# Reshaping an antibody interface against a DUF2218 protein

The target is a DUF2218 domain-containing protein from Alphaproteobacteria: MTLKATAQTDKASRYLQQLSKHWGHKFHVDFTPEQSTIKLPIGEVFLQAGDAALYISLEPENDDSADKLKDVVVQHIDRFAAREGGLVYVWDQNLE

The starting binder is an antibody Fv: VH: EVKLQESGGGLVQPGGSLKLSCATSGFTFSKYGMYWVRQTPEKRLEWVAYISYDGDEIYYPDTVKGRFTISRDNAKNTLYLQMSRLKSEDTAMYYCARDDSLFDEMYWGQGTTVTVSS VL: DIVLTQSPSSLSASLGDTITITCHASQNDVFFTSWYQQKPGNIPKLLIYKASSLQTGVPSRFSGSGSGTGFTLTISSLQPEDIATYYCQQDDIFPYTFGGGTKLEIK

The predicted pose of the binder on its target:
Amino acid sequence: MTLKATAQTDKASRYLQQLSKHWGHKFHVDFTPEQSTIKLPIGEVFLQAGDAALYISLEPENDDSADKLKDVVVQHIDRFAAREGGLVYVWDQNLE
Amino acid sequence: EVKLQESGGGLVQPGGSLKLSCATSGFTFSKYGMYWVRQTPEKRLEWVAYISYDGDEIYYPDTVKGRFTISRDNAKNTLYLQMSRLKSEDTAMYYCARDDSLFDEMYWGQGTTVTVSS
Amino acid sequence: DIVLTQSPSSLSASLGDTITITCHASQNDVFFTSWYQQKPGNIPKLLIYKASSLQTGVPSRFSGSGSGTGFTLTISSLQPEDIATYYCQQDDIFPYTFGGGTKLEIK
């Protein structure tokens, strides 16, 4: 299962790097200013920084961890984005 | 219920060694990073070791690096701290603490006392 | 290493007062700080994490704020059970560090 979101910001690369450095002490992280792959015990996080948006792709370990993975990622990014009041995340809808 | 139970503290002479244990229950131990934190007789709090959930990342402050070794046994749900070449300034209450997964908070045990005295 | 300097080191206040404890970081860009309460004879208990998030079970009269180098813990409507020592901590940058503590007494 893959969960995807877009968050509008002109600071996407800053937030990507801040999150990647913060978690790089505790988890396996590979990143550049434009892309990040983060391996967490509850799933994988992929970030891409555009000029006007941060693109987020989550692969939870299982369906039961999906909500926690979303919450964890949003709460951390919003801490870095406190000066703009957090971000607005538009999650993709799944149609079955 | 989350439980953290430290053991192995005691009185030891300078230059001596002790091994602390922290038995855990009530959570999936292998999903959490773990800390050792100490509180000195002057009531100062000091972080002394970190080990990641899978054991791949281990960190120490300079004050204990080379003398203390943190380890974990995920099959036994147990955290360890091997302390060597102990000094009087290592006298403290030692707590194990669970890193609350990904939210940067600690869940503390009750502590075990280490006294280094000649 | 990031040094956290707490102010004041001790404080005496009246029931019902609002007080503020500050924590100054020696480096910029600290985002993940915590505040702990330690009552006499007890272990430290978490009050605030991620600078401003309230731990479950902690009364809403406790609040935290700040980023970068300046962080505050505010306690409104002081109660007798608030007699404690309060510590700030950062866990952004290894080595993780704690402030020196602020001892609160109630007149």

Numbering runs sequentially along each chain, without a standard antibody scheme. Binder residues are marked heavy or light, and unmarked residues are the target's.

The site includes a helical stretch carrying H22, W23, H25 and K26, followed by F27 and H28. It extends to L40, P41 and I42, and to a helical face running from K68 to F80. At the start, heavy L102 in CDR-H3 rests among W23, F27, L40, P41 and V72, while heavy D99 forms a salt bridge with K26. CDR-H2 lies along H25 to H28, and CDR-L1 covers R79 and F80.

All structures and binding effects here are computed, not measured, and may be mistaken. Each step mutates the baseline, meaning the best design so far, and is compared with it.

## CDR-H3 and the patch around W23 and K26

Step 1 makes heavy S101E/light A51V. Of the starting design and this variant, the better predicted binder is the variant, by far. Heavy S101 has no stable partner, whereas the glutamate hydrogen-bonds to H22, W23 and H76, forms a salt bridge with K26 and lies against F27. A carboxylate suits this cluster of hydrogen-bond donors beside a positive charge.

Light V51 also rests against R79, which the alanine only grazes, and heavy E57 gains contact with H25 and K26. The glutamate looks like the larger contribution, but this step cannot separate the two. Both mutations enter the baseline.

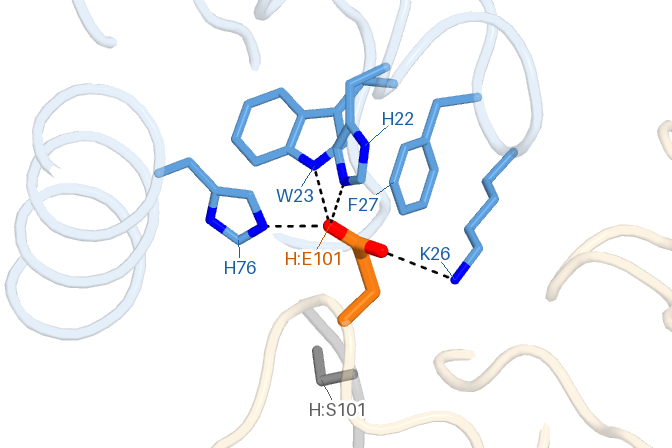
Heavy S101E among H22, W23, K26, F27 and H76, with the old binder laid onto the new pose, the old side chain gray, the new one orange and target residues blue. Dashes in these pictures mark polar contacts in a single prediction; some don't hold up in repeat predictions, and the text doesn't count them.

Step 2 tries heavy E57D/heavy E101Y. Under this pair, predicted binding is worse. The tyrosine reaches F27 and P41 but gives up the glutamate's hydrogen bonds and salt bridge, and heavy L102 loses touch with W23 and F27. The shorter heavy D57 keeps H25 but no longer reaches K26. Either change could contribute, and neither is kept.

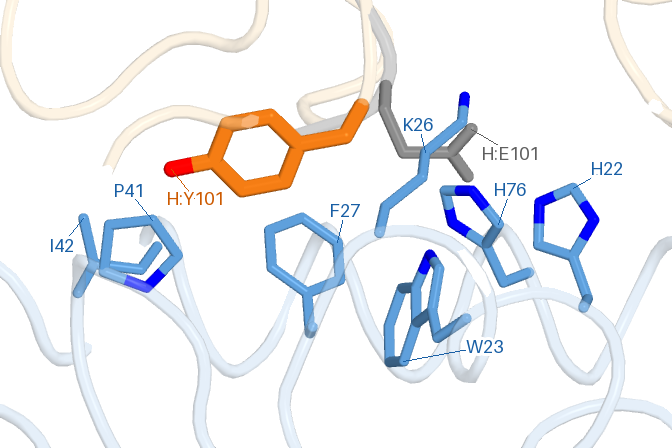
Heavy E101Y, shown with H22, W23, K26, F27, P41 and H76.

Step 3 brings heavy E101F/light D91H, a variant expected to bind more weakly than the baseline. Phenylalanine finds hydrophobic company in F27, P41, I42 and V72, and both its backbone and heavy D104 hydrogen-bond to H76. These gains apparently fail to repay the lost carboxylate network, and heavy L102 again leaves W23 and F27. Light position 91 only brushes H22 with either side chain.

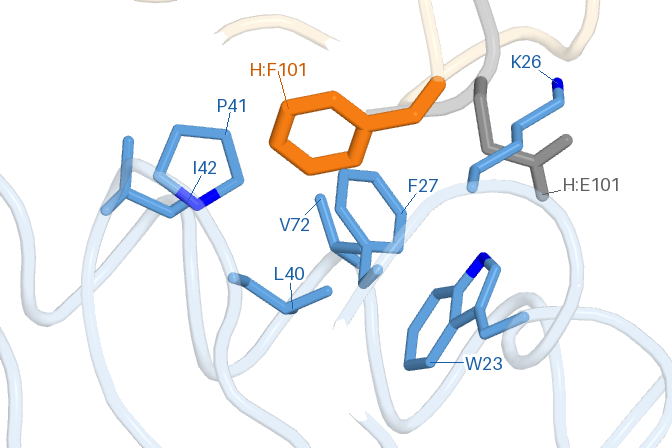
Heavy E101F, shown with W23, K26, F27, P41, I42 and V72.

In step 4, with heavy E101L/light F31Y introduced, predicted affinity falls sharply. The leucine contacts W23, F27, P41 and I42, but its side chain can neither accept hydrogen bonds nor pair with K26. Light Y31 adds a hydrogen bond to Q18 and keeps its backbone bond to R79, so the heavy mutation is the likelier cause. The step 1 design remains the baseline.

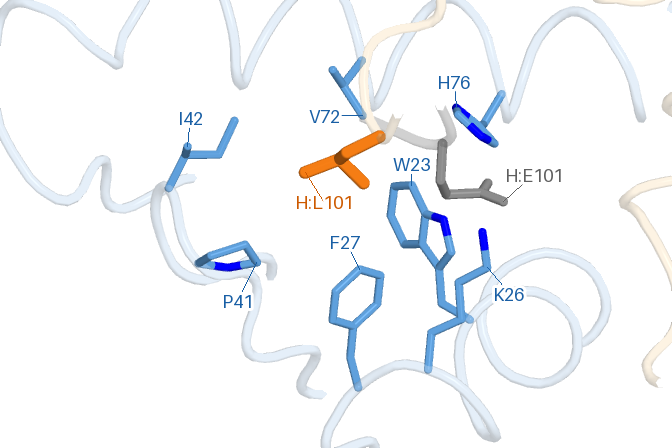
Heavy E101L, shown with W23, K26, F27, P41, I42 and H76.

## Across the site, from H25 and H28 to Q75

Step 5 applies heavy D56G/light F32W/light Y49D, which is predicted to be roughly neutral for binding. The glycine gives up a hydrogen bond to H28, and heavy D54 loses its own. The tryptophan preserves the aromatic contacts with H22, H76, R79 and F80 and adds a hydrogen bond to H22. Light position 49 has no lasting contact either way. Gains and losses may cancel, or each may be small, and the baseline stands.

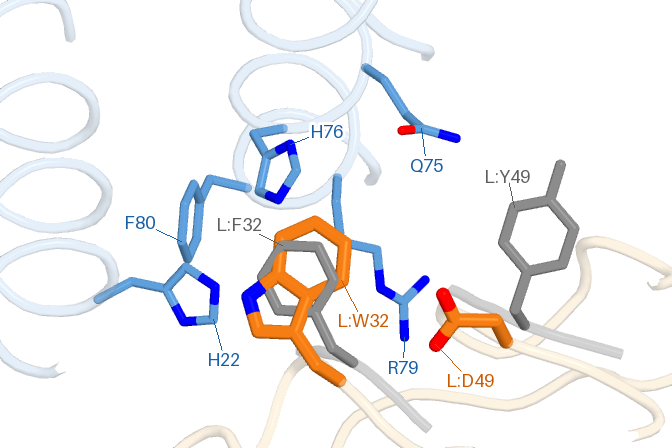
Light F32W/light Y49D, shown with H22, Q75, H76, R79 and F80.

Step 6 models heavy Y59F/heavy E101M, and the pair appears to impair binding severely. The variant cannot be placed reliably on the target, so its contacts are unknown. Chemically, it removes both the hydroxyl that heavy Y59 offers to the H25 backbone and the carboxylate of heavy E101, which plausibly accounts for the drop.

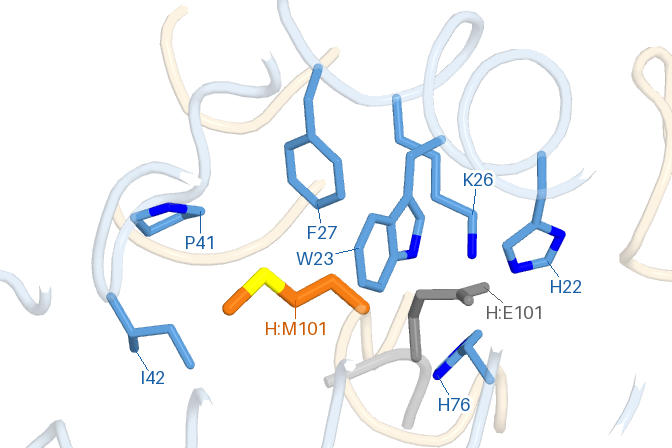
Heavy E101M, shown with H22, W23, K26, F27 and H76.

Step 7 makes heavy D104N/light I93D. Between the baseline and the variant, the prediction favors the variant. Heavy D104 only skims Q75, while asparagine, whose amide can donate as well as accept, hydrogen-bonds to it. Light I93 has no regular partner, while aspartate sits against H25 and hydrogen-bonds to it.

Nearby, light K50 gains contact with H76 and R79, and light D92 now bonds to H22 through its backbone. Both mutations give a polar target residue a polar partner, which may explain the gain, and both are carried forward.

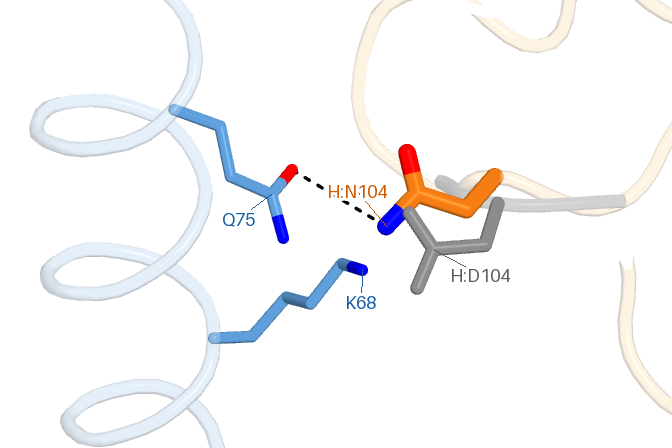
Heavy D104N, shown with K68 and Q75.

Under heavy K31L/light T33V, in step 8, computed binding is essentially unaffected. The leucine stays against P41 but loses the lysine's salt bridge to E61, and light position 33 engages the target in neither form. That salt bridge seems to be worth little, as is common for ion pairs open to water. The mutations are not kept.

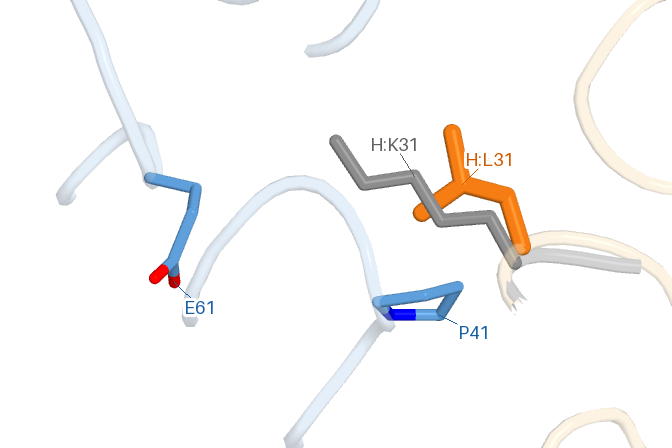
Heavy K31L, shown with P41 and E61.

Step 9 combines heavy D54A/heavy Y59F/heavy D99I, and the variant is expected to bind far more weakly than the baseline. Each mutation removes a polar link: the alanine loses a hydrogen bond to H28, the phenylalanine still touches H25 but cannot bond to its backbone, and the isoleucine loses the K26 salt bridge. Heavy D56 also lets go of H28. The cost cannot be assigned to any one change.

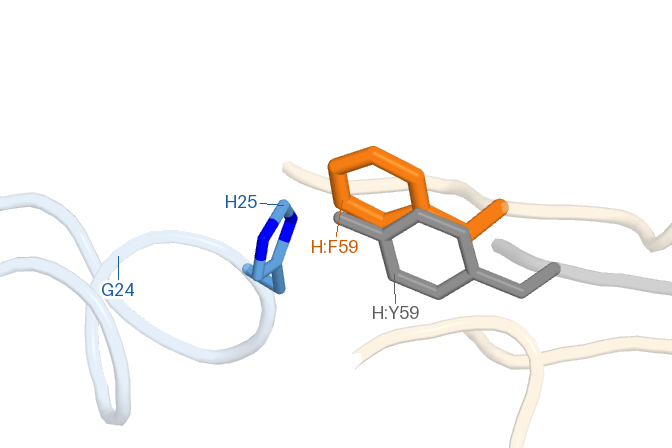
Heavy Y59F, shown with G24 and H25.

## The CDR-H3 tip and its neighbors

With heavy L102R/light D93Y/light Y96H introduced in step 10, modeled affinity drops steeply. No dependable bound arrangement emerges, so only the old contacts offer clues. Arginine would bring a charge into the hydrophobic patch that heavy L102 occupies, while the light mutations replace hydrogen-bond partners of H25 and K26.

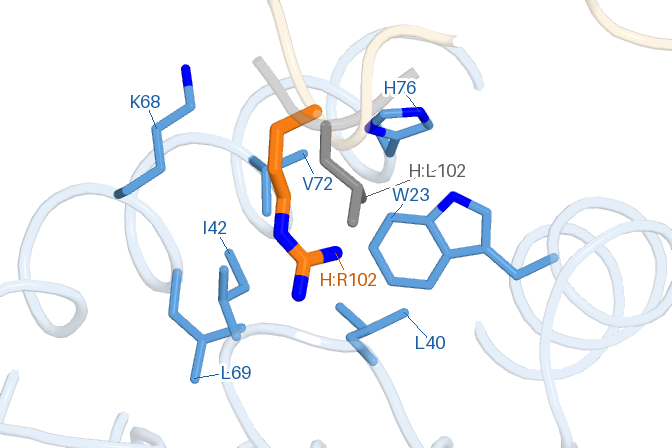
Heavy L102R, with the variant laid onto the earlier design's pose, beside W23, L40, I42, K68, L69, V72 and H76.

Step 11 applies heavy E101S/heavy F103Y, predicted to be highly detrimental to binding. The restored serine manages a hydrogen bond to K26 but loses the salt bridge and the bonds to H22, W23 and H76. Heavy Y103 keeps the phenylalanine's contacts with I42 and K68 and adds a backbone hydrogen bond to K68. Read alongside step 1, this suggests that polarity alone is not enough at heavy position 101, and that reach and charge matter too.

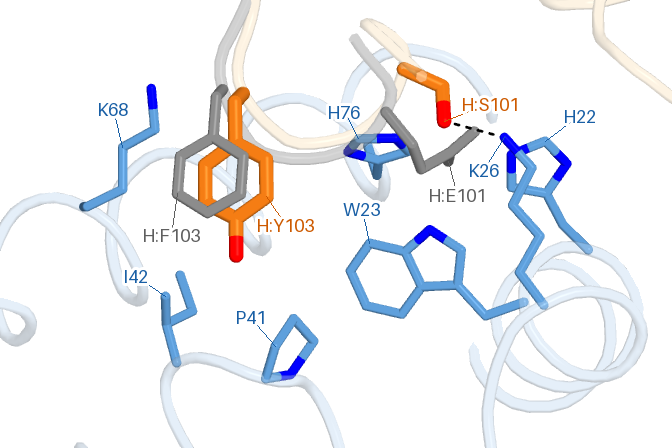
Heavy E101S/heavy F103Y, shown with H22, W23, K26, I42, K68 and H76.

Step 12 models heavy D99W/heavy L102Y/light K50N, which appears to weaken binding greatly. The tryptophan offers no steady contact in place of the K26 salt bridge. The tyrosine touches P41, I42 and V72 but misses W23, F27 and L40, perhaps because a long, flat ring cannot sit where a branched leucine does. Light N50 hardly reaches Q75, H76 and R79, which the lysine lies against.

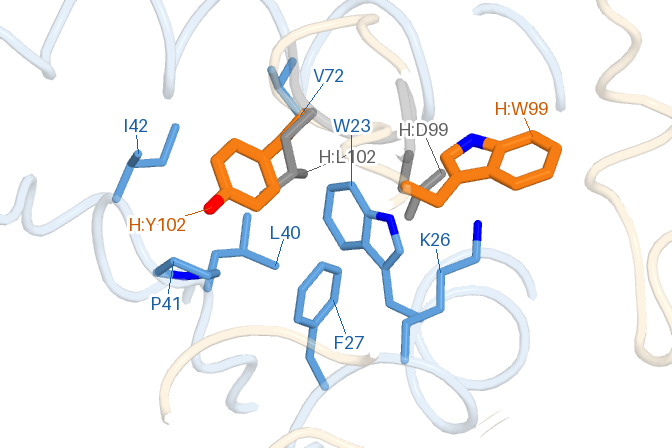
Heavy L102Y/heavy D99W, shown with W23, K26, F27, L40, P41, I42 and V72.

Step 13 makes heavy L102S/light F32W/light D93T. Of the two designs, the baseline is much the better predicted binder. Serine leaves the hydrophobic patch nearly empty, just grazing V72, and threonine loses the bond to H25. The binder shifts on the target, and light W32 retains H76 and R79 but not H22 or F80. Since the same tryptophan is part of a neutral variant in step 5, the other two mutations are the stronger suspects.

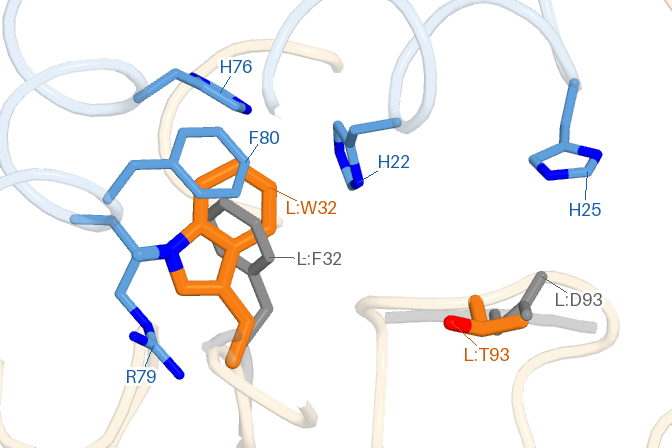
Light F32W/light D93T, shown with H22, H25, H76, R79 and F80.

## Around K26 and R79

Step 14 tries heavy D99S/light Y96F, under which predicted binding is far worse. Both mutations take a polar partner from K26: the serine drops the salt bridge, and the phenylalanine keeps the ring contact without the hydrogen bond. Heavy D54 and heavy D56 also lose their bonds to H28. The step 7 design is still the baseline.

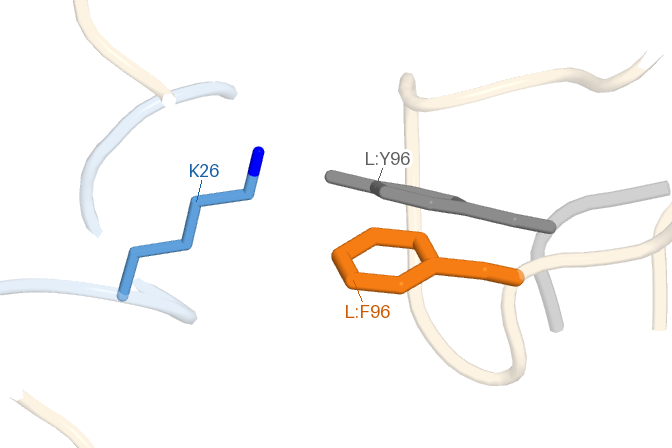
Light Y96F, shown with K26.

Step 15 brings heavy E57K/heavy D100R/light D91E, a variant expected to bind more strongly than the baseline. The direct contacts do not explain why. Heavy K57 touches H25 and K26 as the glutamate does, heavy position 100 has no stable target contact, and light position 91 still only brushes H22.

Elsewhere, heavy D99 settles against K26 and heavy E101 against H22, while heavy Y35 and light D92 lose hydrogen bonds to K26 and H22 respectively. Altered overall charge or loop shape might be responsible. All three mutations join the baseline.

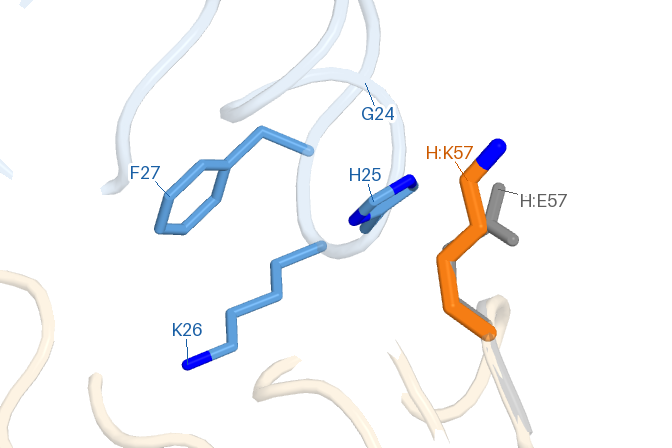
Heavy E57K, shown with G24, H25, K26 and F27.

In step 16, with light V51I/light Y96S introduced, predicted affinity holds about steady. Isoleucine meets R79 just as valine does, and serine gives up the hydrogen bond to K26. Unless the isoleucine compensates, that bond is dispensable here, which points toward heavy D99S as the main cost in step 14, although the baselines differ. Neither mutation is kept.

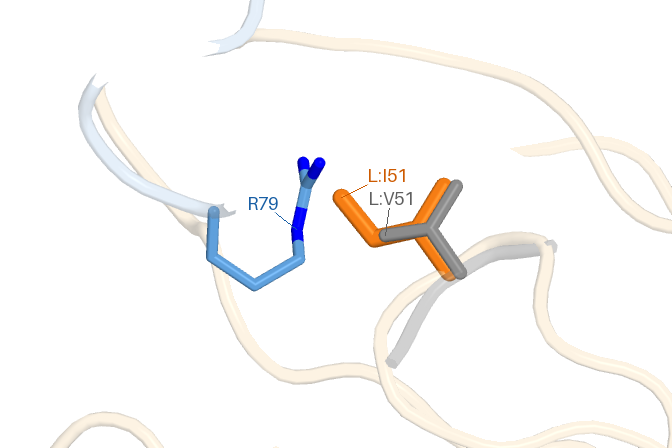
Light V51I, shown with R79.

## The interface as a whole

The best design is the one from step 15, predicted to bind far better than the start and with a confidently modeled interface. It carries heavy E57K/D100R/S101E/D104N and light A51V/D91E/I93D.

Its sequence is: VH: EVKLQESGGGLVQPGGSLKLSCATSGFTFSKYGMYWVRQTPEKRLEWVAYISYDGDKIYYPDTVKGRFTISRDNAKNTLYLQMSRLKSEDTAMYYCARDRELFNEMYWGQGTTVTVSS VL: DIVLTQSPSSLSASLGDTITITCHASQNDVFFTSWYQQKPGNIPKLLIYKVSSLQTGVPSRFSGSGSGTGFTLTISSLQPEDIATYYCQQEDDFPYTFGGGTKLEIK

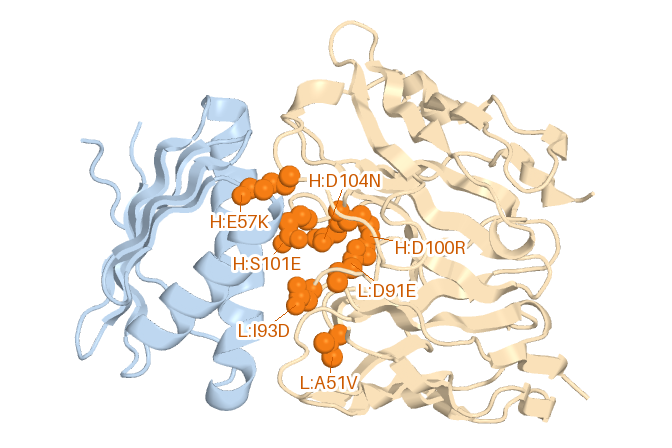
The whole final complex, with the target pale blue, the binder pale orange and the side chains that differ from the start as orange spheres.

The predictions favor a CDR-H3 that presents an acid and a hydrophobic side chain next to each other. Glutamate at heavy 101 links H22, W23, K26 and H76, and every variant with an aromatic, aliphatic or small polar residue there fares worse. Leucine at heavy 102 fills the patch formed by W23, F27, L40, P41 and V72, while aspartate at heavy 99 gives K26 further charge pairing. No mutation is tested alone, so these preferences are inferred from recurring patterns.

Around that core, the favored designs offer hydrogen-bonding groups: tyrosine at heavy 59 and aspartate at light 93 for H25, and asparagine at heavy 104 for Q75. They cover R79 and F80 with aromatics at light 31 and 32, and set a branched aliphatic residue at light 51 against R79. Heavy 31, heavy 56 and light 96 seem more forgiving.

What the predictions disfavor is trading the acids around K26 for hydrophobic contact, or putting a charged, tiny or bulky aromatic side chain at heavy 102.